Refining a Minibinder Against a Capnocytophaga Nitroreductase

The target is the oxygen-insensitive NAD(P)H nitroreductase of Capnocytophaga, or possibly one domain of it: MNFLEIAQKRYAAKAYRNEKISEAKIKELAEILRLSPSSVNSQPWKFAIIGDEALKADLAAHSFFNEQKIKEASHLIVFFAYDDTAAFENHFKANQPQPVVDYYESVKAGDDEKAKAWFQKQVYLATGFFVAACGAEGIDATPMEGIDTAYYTEKLQVKGCKAVLAVAVGYHSEADGNHPSKTPKKRLPLEEVVEIR

The starting design is an 89-residue minibinder: SSPEEDAKTEALLAKIRDYIIGAQRYVAFKLKKDPNDKIILQWGKDLDEKMKELEYLEKAFAAGADGVLEQAEKLQAELDQIENNTVGV

The site has an aromatic part and a polar part. In the first, target Phe64 and Phe65 sit in a loop. Binder Tyr26 and Phe29 rest against Phe64, while binder Tyr19, Ala23, Tyr26, Trp43 and Val87 gather around Phe65. In the second, binder Glu83 forms salt bridges with target Lys14 and Lys69, and binder Lys15 pairs with target Glu72.

All structures here are computer models, and all effects on binding are predicted from them rather than measured. Each round mutates the parent sequence, meaning the best design so far.

Round 1. The variant with R25Q in helix 1 and D80Q in helix 3 is predicted to be essentially unchanged in binding. Binder Gln25 rests on target Phe64, which arginine only grazed. Gln80 still touches target Lys14 but loses a backbone hydrogen bond to it, and binder Glu83 and Asn84 each lose a polar contact. Gains and losses may cancel, and neither mutation is kept.

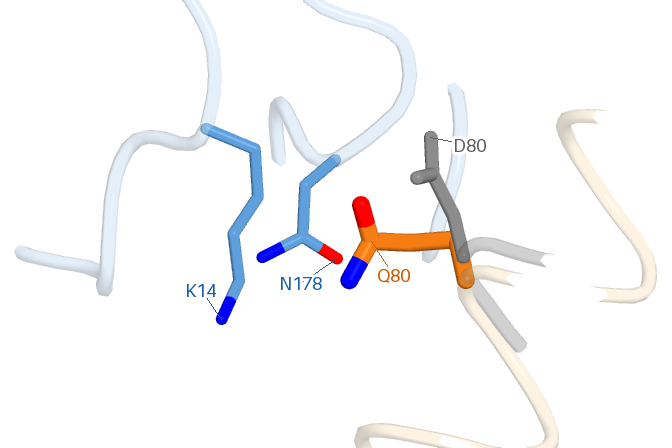
D80Q beside target Lys14 and Asn178, with the old side chain in gray, the new one in orange and target residues in blue. In every panel, a dashed line is a polar contact in that particular model; the description keeps to bonds found in a majority of the models.

Round 2. Introduce K15I and Y19Q, both in helix 1, and the result is a steep decline in predicted binding. The variant cannot be placed reliably on the target. Isoleucine cannot reproduce the salt bridge from binder Lys15 to target Glu72, and glutamine lacks the ring that Tyr19 lays against target Phe65. Either loss could be responsible.

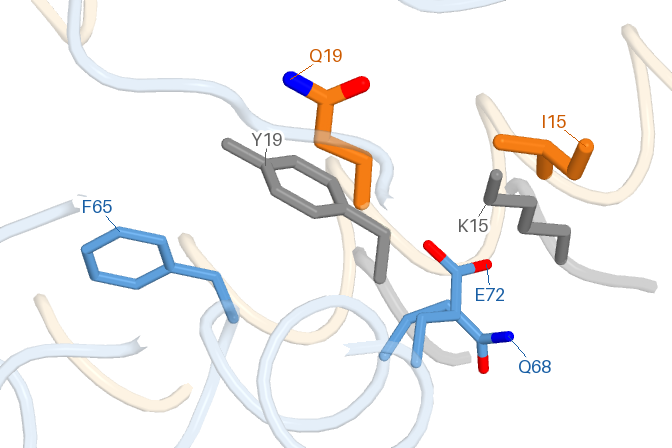
K15I and Y19Q with target Phe65, Gln68 and Glu72.

Round 3. Computed binding strength for the variant with Y26R and D80S is far lower than for the parent sequence. No dependable arrangement of the complex emerges. In the parent, binder Tyr26 spans target Phe64, Phe65 and Gly146, a largely nonpolar surface that probably suits a charged arginine poorly. This round alone cannot separate that change from the loss of Asp80 beside target Lys14.

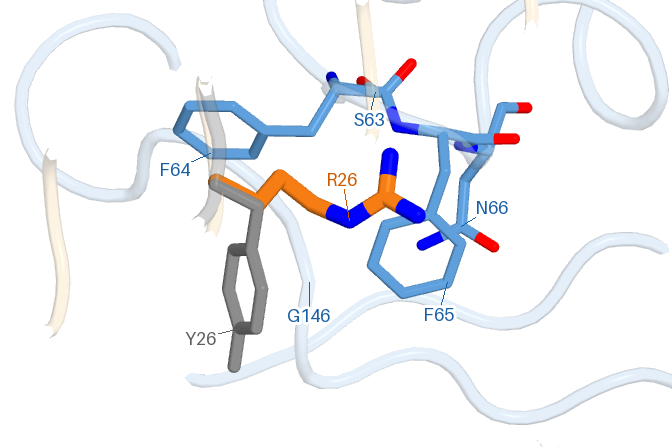
Y26R, laid onto the parent's pose, with target Ser63, Phe64, Phe65, Asn66 and Gly146.

Round 4. In the calculation, D80S alone appears to be neutral. Binder Ser80 preserves the packing and backbone hydrogen bond with target Lys14 and adds another hydrogen bond, without evident benefit. The parent stays, but the comparison points to Y26R as the damaging mutation in round 3.

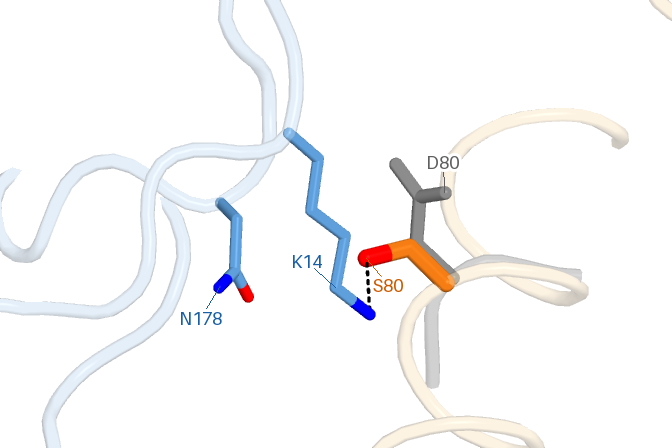
D80S near target Lys14 and Asn178.

Round 5. Y26V leaves the design a much weaker binder by prediction. Again its position on the target is uncertain. Valine is nonpolar but short, and is unlikely to cover target Phe64, Phe65 and Gly146 as tyrosine does. Taken with the arginine result, this suggests that binder position 26 needs a broad aromatic ring.

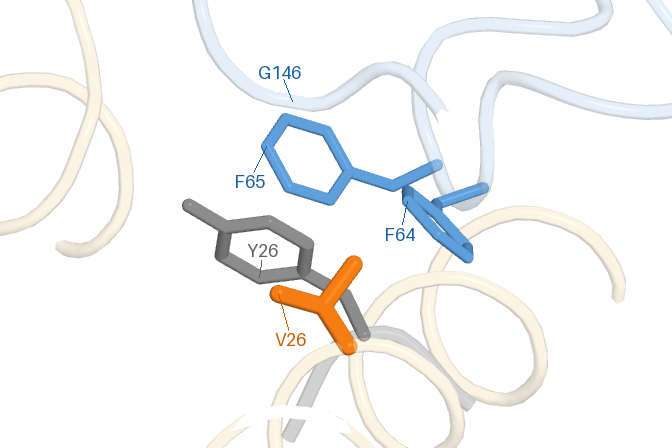
Y26V with target Phe64, Phe65 and Gly146.

Round 6. Given K15R in helix 1, the model expects improved binding. Binder Lys15 lay against target Gln68 and paired with Glu72. Arg15 retains the salt bridge and adds a hydrogen bond to the backbone of target Lys14. The likely advantage is the guanidinium group, which can serve several partners at once. K15R enters the parent sequence.

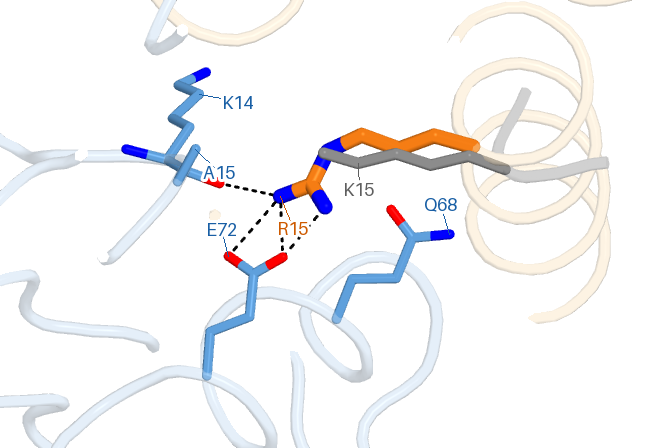
K15R among target Lys14, Ala15, Gln68 and Glu72.

Round 7. The Q76Y variant, altered in helix 3, is impaired in modelled binding. Binder Gln76 only brushes target Ala175 and Gly177, and Tyr76 makes similarly slight contact with target Lys14. The ring finds no substantial packing, though such sparse contacts do not explain the decline.

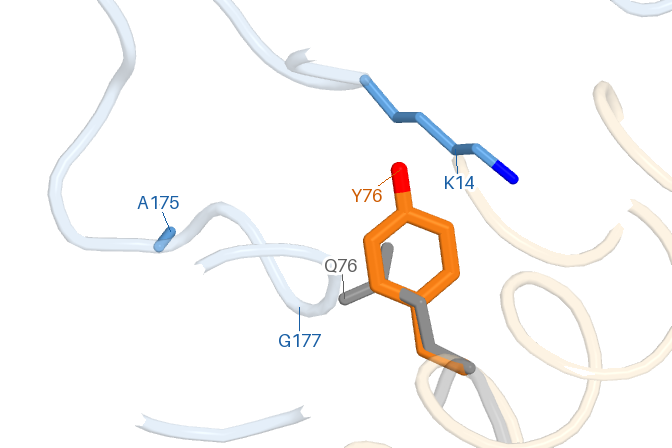
Q76Y with target Lys14, Ala175 and Gly177.

Round 8. Introducing G22M into helix 1 brings a decline in predicted binding. Binder Gly22 scarcely reaches target Phe64 and Phe65, whereas Met22 lies against both. Added contact is therefore no guarantee of improvement. Glycine may leave room that lets the helix settle close to the target loop.

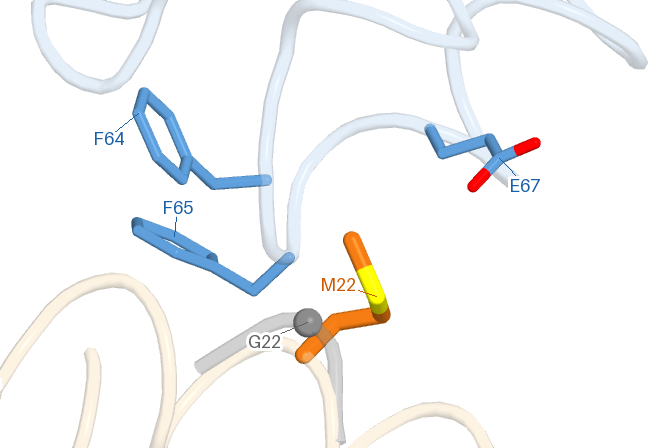
G22M beside target Phe64, Phe65 and Glu67.

Round 9. With G22W and the helix 3 mutation N85E, computed binding strength is lower than for the parent sequence. Binder Trp22 contacts both target phenylalanines and hydrogen-bonds to Glu67, while Glu85 turns a glancing contact with target Lys186 into a salt bridge. However, binder Ala23 loses its packing against target Phe65. Bulk at position 22 may disturb the fit, although the two mutations are not separated here.

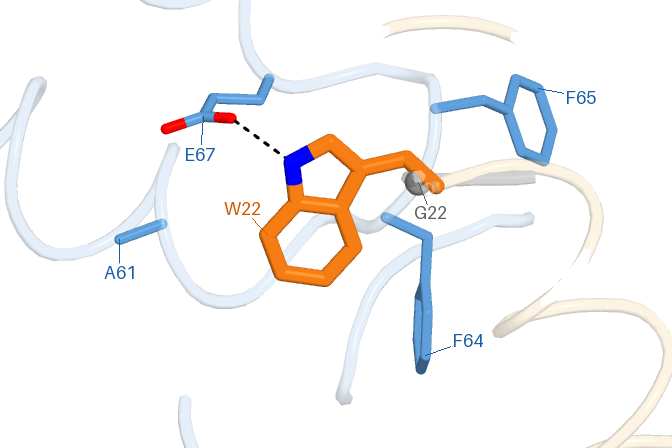
G22W with target Ala61, Phe64, Phe65 and Glu67.

Round 10. In the calculation, G22Q appears to compromise binding. Binder Gln22 rests on target Phe64, but Ala23 again parts from target Phe65, and binder Asp18 now lies near the similarly negative target Glu67. Since polar and nonpolar replacements both fare worse than glycine, size is the likelier problem.

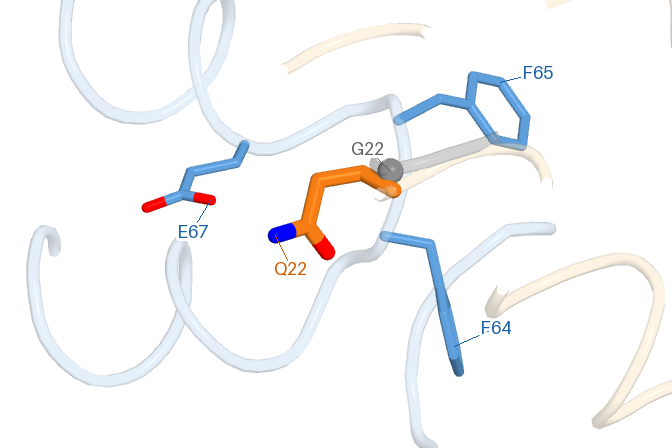
G22Q near target Phe64, Phe65 and Glu67.

Round 11. A23I, in helix 1, yields a binder predicted to be weaker. Both the old and the new side chain touch target Phe65, so the larger, branched isoleucine gains no new partner. Alanine's methyl group may already fill the available space.

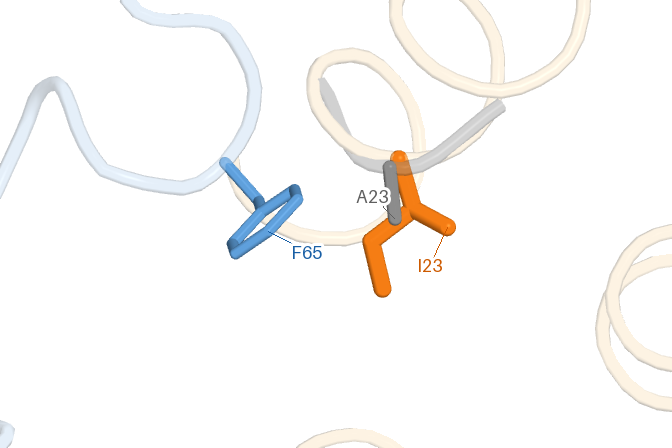
A23I against target Phe65.

Round 12. Given G22F and the helix 2 mutation W43I, the model expects greatly diminished binding. It offers no trustworthy placement for this variant. Phenylalanine adds bulk where glycine has been preferred, and isoleucine removes the large ring with which binder Trp43 meets target Phe65. Both may contribute, in unknown shares.

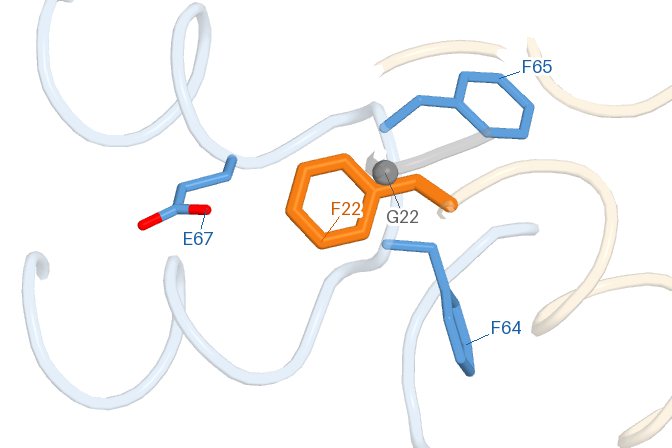
G22F with target Phe64, Phe65 and Glu67.

Round 13. The variant with K30M in helix 1 and D80N in helix 3 is improved in predicted binding. Binder position 30 has no consistent target contact before or after. Asn80 keeps the backbone hydrogen bond to target Lys14, shifts its packing from that lysine to Asn178, and removes a negative charge that in this parent lies near target Asp176. Relief of repulsion is plausible, but serine also removed the charge, in the earlier parent, without a gain. Neither mutation can be credited alone, and both join K15R in the parent sequence.

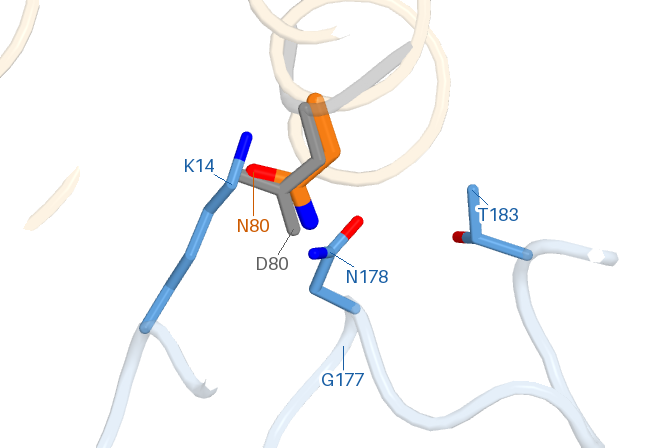
D80N among target Lys14, Gly177, Asn178 and Thr183.

Round 14. Introduce F29Y in helix 1 and E83R in helix 3, and modelled binding falls sharply. Binder Tyr29 touches target Phe64 as phenylalanine did. Arg83, by contrast, replaces the salt bridges to target Lys14 and Lys69 with a positive charge close to both. Binder Asn80 also loses its backbone hydrogen bond, and Val87 its contact with target Phe65. The charge reversal is the likelier cause, though it is not tested alone.

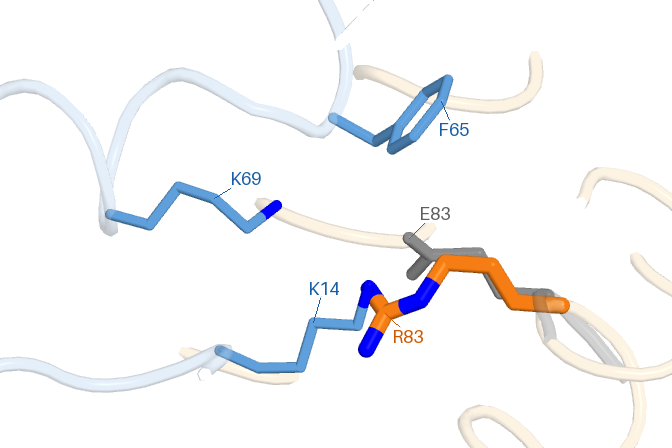
E83R with target Lys14, Phe65 and Lys69.

Round 15. For Y19L in helix 1 with V87M in helix 3, expected binding strength is far below that of the parent sequence. Both binder positions still touch target Phe65, while binder Val89 loses contact with target Glu145. These contacts hardly account for so large a drop. The shape of the pocket around Phe65 may matter, with either mutation capable of altering it.

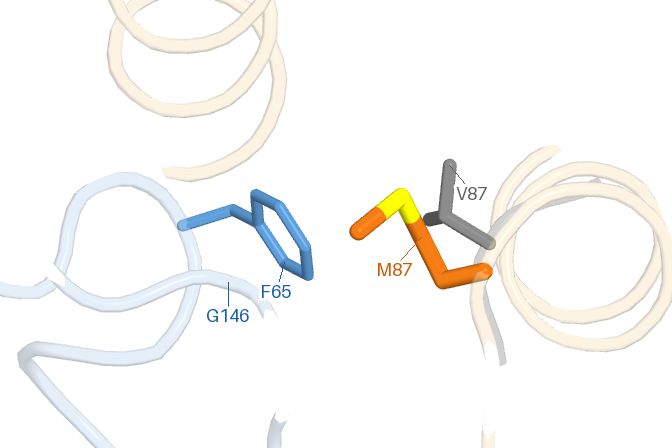
V87M beside target Phe65 and Gly146.

Round 16. A23L leaves the design a far weaker binder in the model. Binder Leu23 still meets target Phe65, but binder Trp43 no longer does, and Asn80 exchanges its backbone hydrogen bond to target Lys14 for simple packing. As with isoleucine, a larger side chain probably crowds the site, here with effects on other helices.

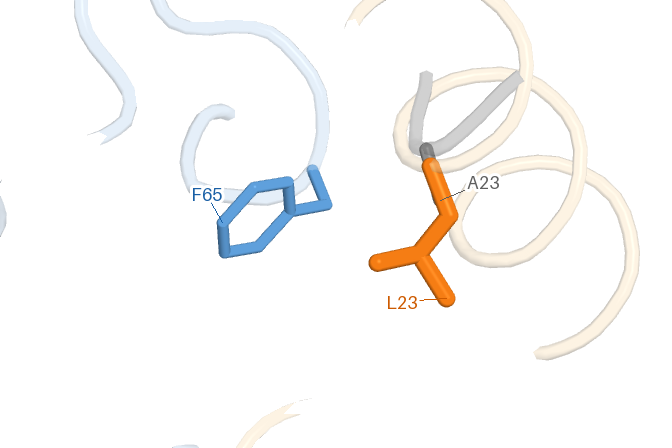
A23L against target Phe65.

The best design overall comes from round 13, carries K15R, K30M and D80N, and is predicted to bind far better than the start, with a confidently modelled interface: SSPEEDAKTEALLARIRDYIIGAQRYVAFMLKKDPNDKIILQWGKDLDEKMKELEYLEKAFAAGADGVLEQAEKLQAELNQIENNTVGV

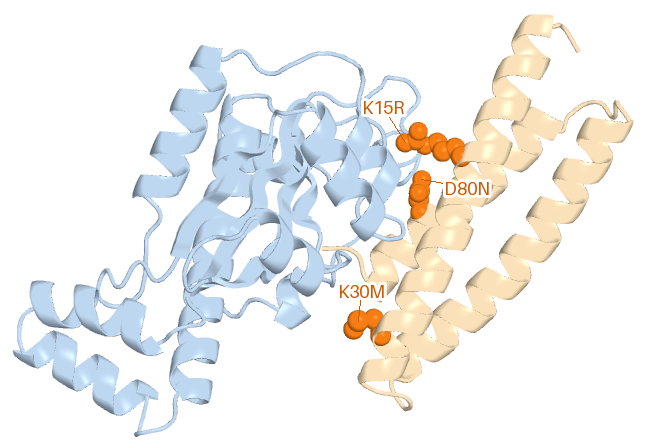
The final complex, with the target in pale blue, the binder in pale orange and the side chains changed by K15R, K30M and D80N as orange spheres.

Against this target, the predictions favor a close fit around Phe64 and Phe65. The binder supplies it with an aromatic ring at position 26, supported by Tyr19, Phe29, Trp43 and Val87, although those supporting residues were changed only alongside other mutations. Small residues matter too, with glycine preferred at position 22 and alanine at 23.

In the polar region, the predictions favor arginine at binder position 15, reaching target Glu72 and the Lys14 backbone, and an acidic residue at 83 facing target Lys14 and Lys69. Binder position 80 tolerates several polar side chains, and the best design combines asparagine there with methionine at 30. The changes to avoid, on this computed evidence, are removing the ring at 26, enlarging 22 or 23 and, probably, placing a positive charge at 83.